Scientist: The target is Exonuclease domain-containing protein, with this sequence: MAKEILIIDIETTNFLKEGGSIVEVGMVALDLESGVTKIIFDSLCREKILTGRHREPPFGWIFKNSDLTVEEVREAPDFDSLRAEIQSIINAYPLGATAYNRSFDFDFLESRSLSFPKKLPCPMLLCTDICKIPSPYRYKDYKWPKVEEAWDYFFPDHPYDEKHRGADDALHEAKIVYELYKQGQFVV

The starting design is a 64-residue minibinder: MKYTEKEKKEYLKDFEKFADIYENYVLFYGLEKPTAEQIRHILRLYFSNERAIEFIFEYIMEQI

All the structures and changes in binding here come from prediction, not measurement.

I'm thinking about Y25S in the binder's first helix, where the tyrosine rests against target F15 and E18. Is it worth it?

Colleague: Probably not; binding is predicted to fall. The modelled complex with serine is too uncertain to describe its contacts. A plausible reason is that such a short side chain cannot cover the surface the aromatic ring does. The starting design remains the parent sequence.

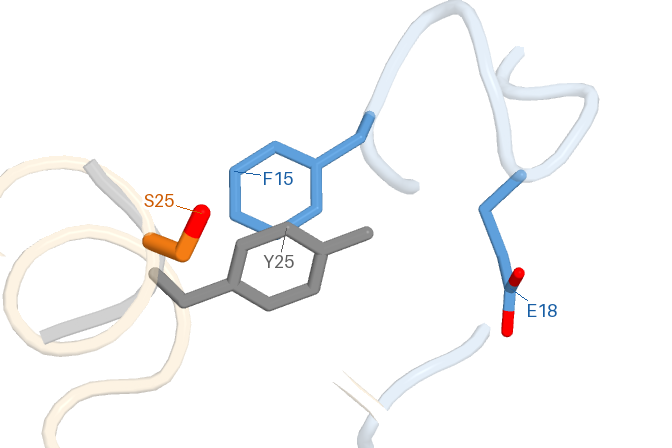
Y25S beside target F15 and E18, with the old side chain in gray, the new one in orange and target residues in blue. Throughout, dashed lines are the polar contacts of just the one model drawn; the text goes by what most predictions agree on, which may be fewer bonds.

Scientist: Binder Y46, in the second helix, lies against target K17. Does the Y46H variant bind more tightly or more loosely than the parent sequence?

Colleague: More tightly, by prediction, so Y46H is carried forward. Histidine keeps the contact with target K17. Elsewhere, binder I60 now meets target Y139, while binder Y22 loses its hydrogen bond to target Y137. That mixed exchange offers no clear explanation for the gain.

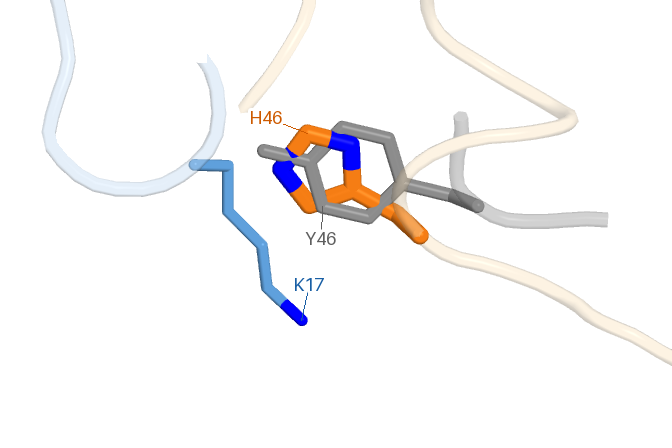
Y46H on the binder, shown with target K17.

Scientist: In the third helix, binder Q63 touches target Y139 and hydrogen-bonds to its backbone, and also makes a backbone-to-backbone hydrogen bond with target R138. Where does Q63L land relative to the parent sequence?

Colleague: Above it in predicted binding, and Q63L joins the parent sequence. Leucine stays against target Y139 without either hydrogen bond. Binder V26 gains a contact with target Y137, and binder F28 loses one with target N14. A nonpolar side chain is a reasonable neighbor for a tyrosine ring, but the benefit may depend on those surrounding shifts rather than on leucine itself.

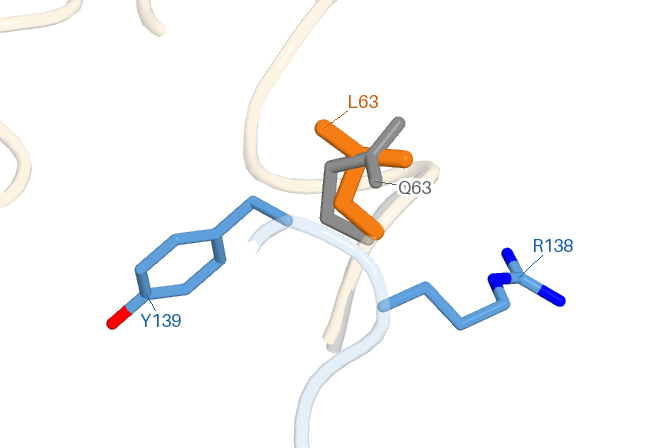
Q63L on the binder, shown with target R138 and Y139.

Scientist: Binder F28, in the first helix, sits against target F15, and its backbone hydrogen-bonds to target W61. Does F28W enhance binding?

Colleague: No, predicted binding is essentially unaltered, so phenylalanine stays. Tryptophan keeps the backbone bond and spreads across target N14, F15, W61 and F104. There seems to be room for the larger ring, but touching more residues need not make a more favorable fit.

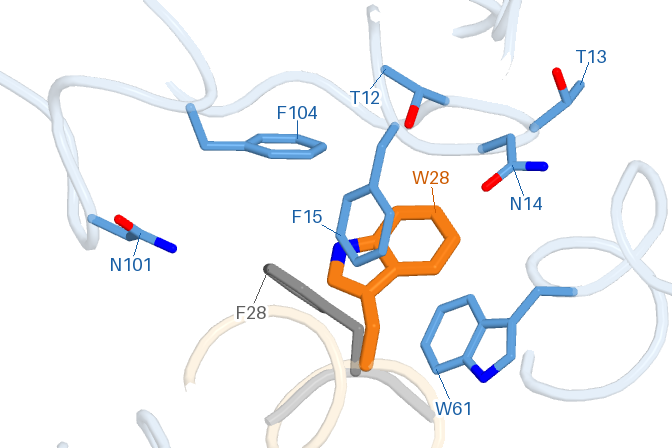
F28W amid target residues including N14, F15, W61 and F104.

Scientist: Binder L27, in the first helix, contacts target K146, and the backbone of binder E62, in the third, hydrogen-bonds to target R138. Would L27F+E62N make binding weaker or stronger?

Colleague: Much weaker, the prediction says, and neither substitution is kept. The new phenylalanine reaches target Y100, M124, W144 and K146, with a backbone hydrogen bond to the last, while the asparagine preserves the bond to target R138. Binder N24 and F28 also pick up target W144 and N14, respectively. These added contacts don't account for the drop. Crowding by the ring or removal of a negative charge near an arginine could contribute, but the two effects cannot be separated.

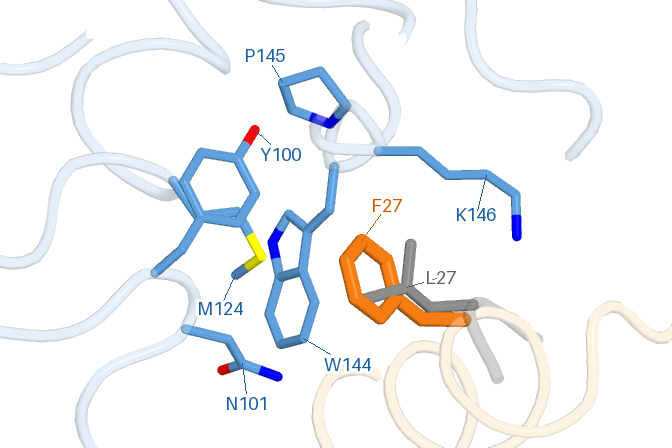
L27F amid target residues including Y100, M124, W144 and K146.

Scientist: Back in the second helix, binder H46 leans on target K17. Is H46M worth making?

Colleague: Probably not; a large fall in binding is predicted, and the parent sequence keeps histidine. Methionine finds no lasting contact with the target. Binder V26 also parts from target Y137 and binder Y29 from target W61, although binder F28 regains target N14. Tyrosine and histidine both offer the lysine a flat, rigid ring, and a flexible chain may be unable to hold that place.

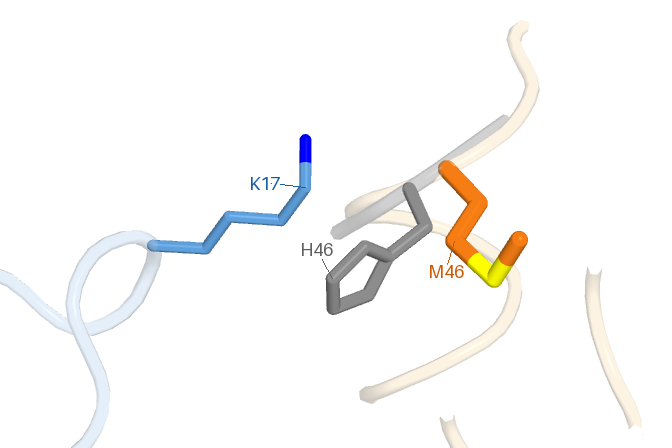
H46M on the binder, shown with target K17.

Scientist: P34L+H46Y changes a binder loop proline that has no stable target contact, along with the histidine beside target K17. Does this variant bind more tightly or more loosely than the parent sequence?

Colleague: It is predicted to bind more tightly, and both substitutions are carried forward. Binder L34 makes no stable contact either, and the restored tyrosine lies against target K17. Binder E23 adds a contact with target K143, binder N24 with target W144, and binder F28 with target N14, while binder V26 loses target Y137. Replacing proline frees the backbone and might let the helices settle differently, though this pair alone cannot establish which substitution helps.

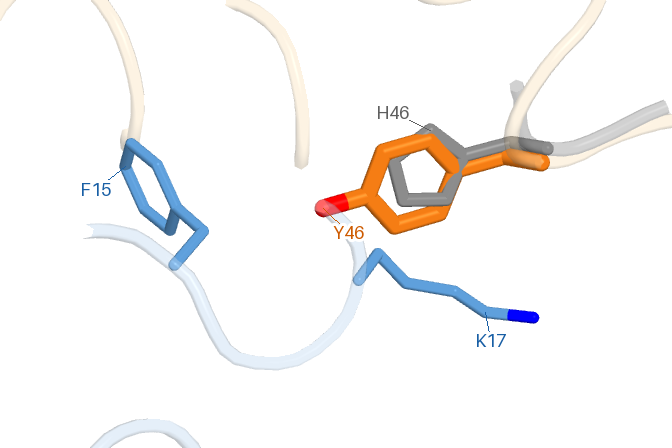
H46Y on the binder, shown with target F15 and K17.

Scientist: The binder's own F15, in the first helix, touches target Y139. Binder L63 touches target R138 and Y139 and shares a backbone hydrogen bond with that arginine. Where does F15V+L63W land relative to the parent sequence?

Colleague: Below it in computed binding, so the pair is dropped. Valine has no persistent target contact, and tryptophan only rests on target R138. Binder L27 gains target W144, but binder E23 and H41 no longer nestle against target K140 and E18, respectively, and binder E62 loses its bond to target R138. Both substituted positions let go of target Y139, which may explain the loss, though neither can be blamed individually.

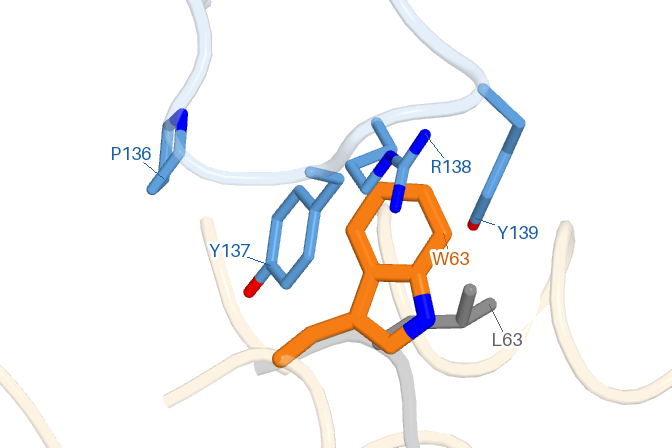
L63W on the binder, shown with target P136, Y137, R138 and Y139.

Scientist: Binder H41, in the second helix, touches target E18 and hydrogen-bonds to it. Does H41Y enhance binding?

Colleague: No, it is predicted to reduce binding, so histidine stays. Tyrosine makes the same kinds of contact with target E18, leaving the loss unexplained. Perhaps the longer side chain forms its hydrogen bond in a less comfortable geometry.

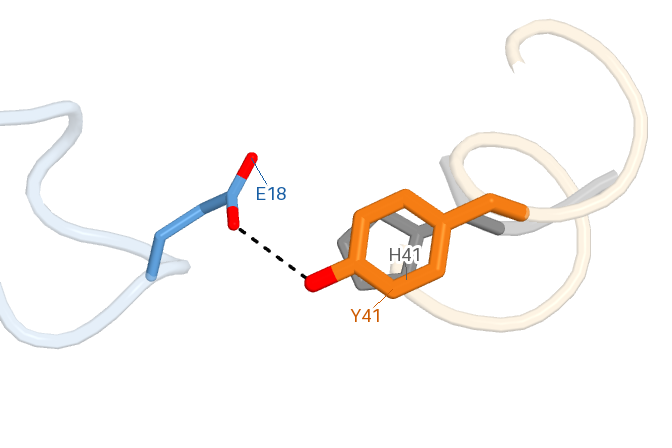
H41Y on the binder, shown with target E18.

Scientist: Binder E23, in the first helix, lies against target K140, K143 and W144, forming a salt bridge with the first and a hydrogen bond to the backbone of the last. Would E23N make binding weaker or stronger?

Colleague: Weaker is the expectation, and glutamate is retained. Asparagine still touches target W144 and finds a hydrogen bond to target Y139, but gives up both lysines and the backbone bond. This positively charged loop probably favors the reach and negative charge of glutamate over a shorter, neutral amide.

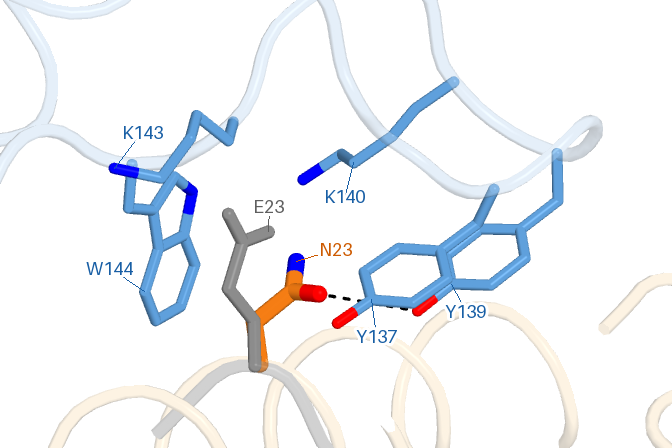
E23N amid target residues including Y139, K140, K143 and W144.

Scientist: The binder's terminal residue, I64, only grazes target Y137. Is I64L worth it?

Colleague: Not for binding; no real change is expected, so isoleucine stays. Leucine settles against target Y137, and its backbone hydrogen-bonds to target R138. Chain ends are often mobile, which may limit what those contacts are worth.

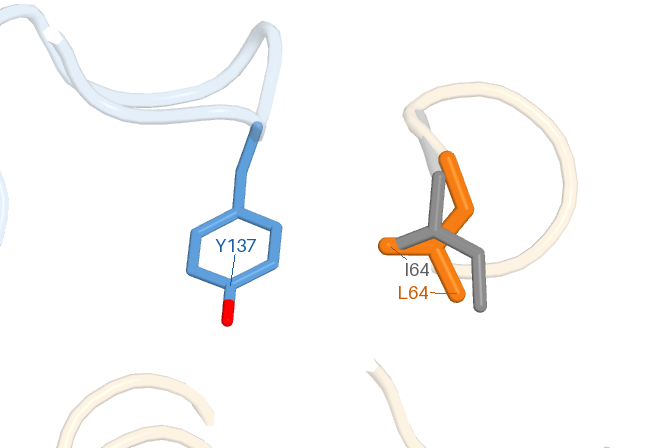
I64L on the binder, shown with target Y137.

Scientist: L63Q would restore glutamine where the binder's leucine contacts target R138 and Y139 and bonds to the arginine's backbone. Is that tighter or looser than the parent sequence?

Colleague: Neither; it is predicted to bind about as well, and leucine is kept. Glutamine retains only the contact with target Y139. Leucine's earlier advantage came with P34 and H46 in the binder, so its value seems to depend on the rest of the sequence.

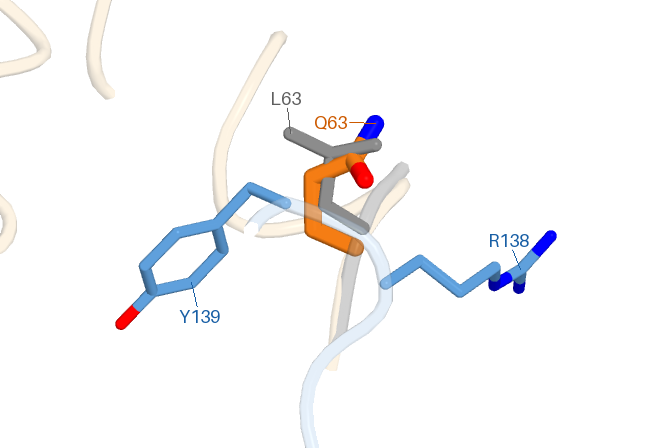
L63Q on the binder, shown with target R138 and Y139.

Scientist: Binder K33 is in the loop after the first helix and has no regular partner on the target. Where does K33V land?

Colleague: On par with the parent sequence in predicted binding, so lysine stays. Valine has no regular partner either, which is probably why losing the charge and changing the shape matter so little.

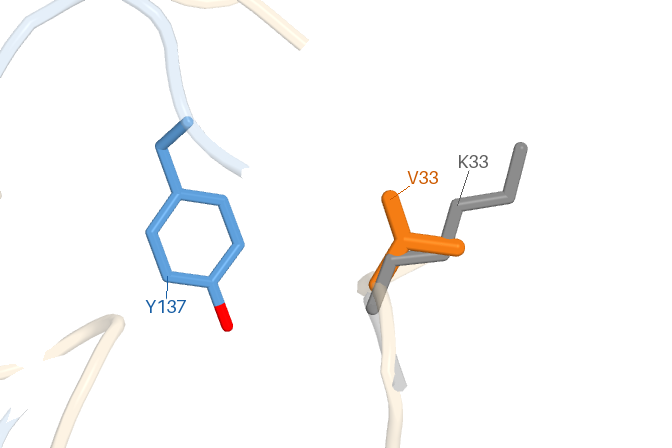
K33V on the binder, shown with target Y137.

Scientist: Next door, binder E32 hydrogen-bonds through its backbone to target Y137. Does E32K enhance binding?

Colleague: No, modelled binding is about the same, and the substitution is not adopted. Lysine makes the same bond. Because the main chain supplies that interaction, even reversing the side chain's charge appears to be tolerated.

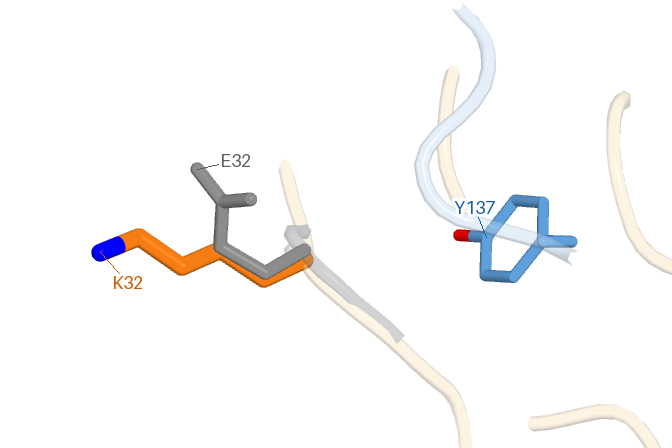
E32K on the binder, shown with target Y137.

Scientist: Binder L63 still lies against target R138 and Y139, with its backbone bond to the arginine. Would L63E make binding weaker or stronger?

Colleague: Probably neither; the predictions are roughly equal, so leucine remains. Glutamate touches target Y139 and hydrogen-bonds to its backbone, but forms no salt bridge with target R138. Leucine, glutamine and glutamate all maintain contact with that tyrosine, which may matter more here than polarity.

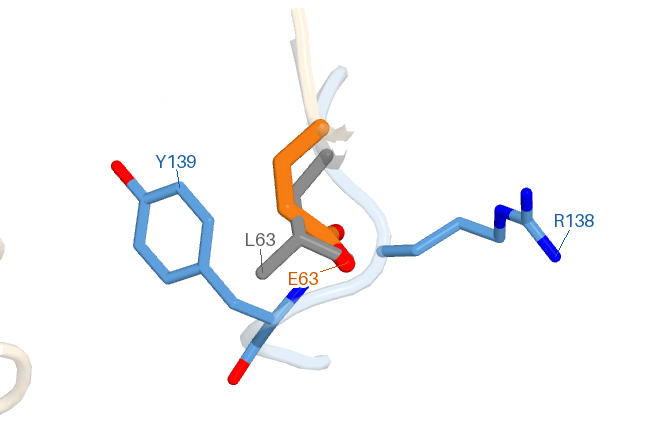
L63E on the binder, shown with target R138 and Y139.

Scientist: Which design comes out best overall?

Colleague: The one carrying P34L+Q63L, with binder position 46 back at its original tyrosine: MKYTEKEKKEYLKDFEKFADIYENYVLFYGLEKLTAEQIRHILRLYFSNERAIEFIFEYIMELI

It is predicted to bind far better than the starting design, and its interface is modelled with confidence. The L63Q variant fares about as well while differing from the start only by P34L. That points to the loop substitution as the main source of the gain, presumably by an indirect effect on the binder's shape.

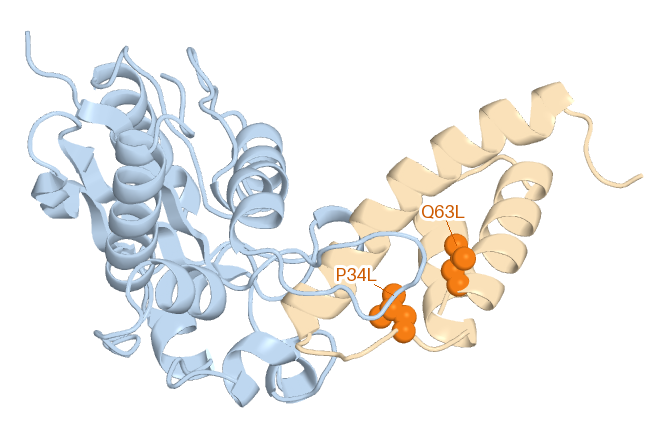
The whole final complex, with the target in pale blue, the binder in pale orange and the side chains changed by P34L+Q63L as orange spheres.

Scientist: So what does this target want from a binder?

Colleague: The predictions favor a first helix rich in aromatic side chains, with binder Y25, F28 and Y29 around target F15, and binder F15 and Y22 against target Y139 and Y137, respectively. Polar partners complete the fit: an acidic binder E23 for target K140, binder N24 for target N101, and binder H41 for target E18. They also favor a ring at binder position 46 beside target K17, leucine over proline at binder position 34, and a medium-sized side chain at binder position 63 that stays on target Y139. Binder positions 32, 33 and 64 tolerate the substitutions tried.

On the binder, the predictions argue against serine at 25, asparagine at 23, tyrosine at 41 and especially methionine at 46. They also disfavor F15V+L63W and, strongly, L27F+E62N, each judged as a pair. Extra bulk and extra contacts alone are no reliable route to better predicted binding.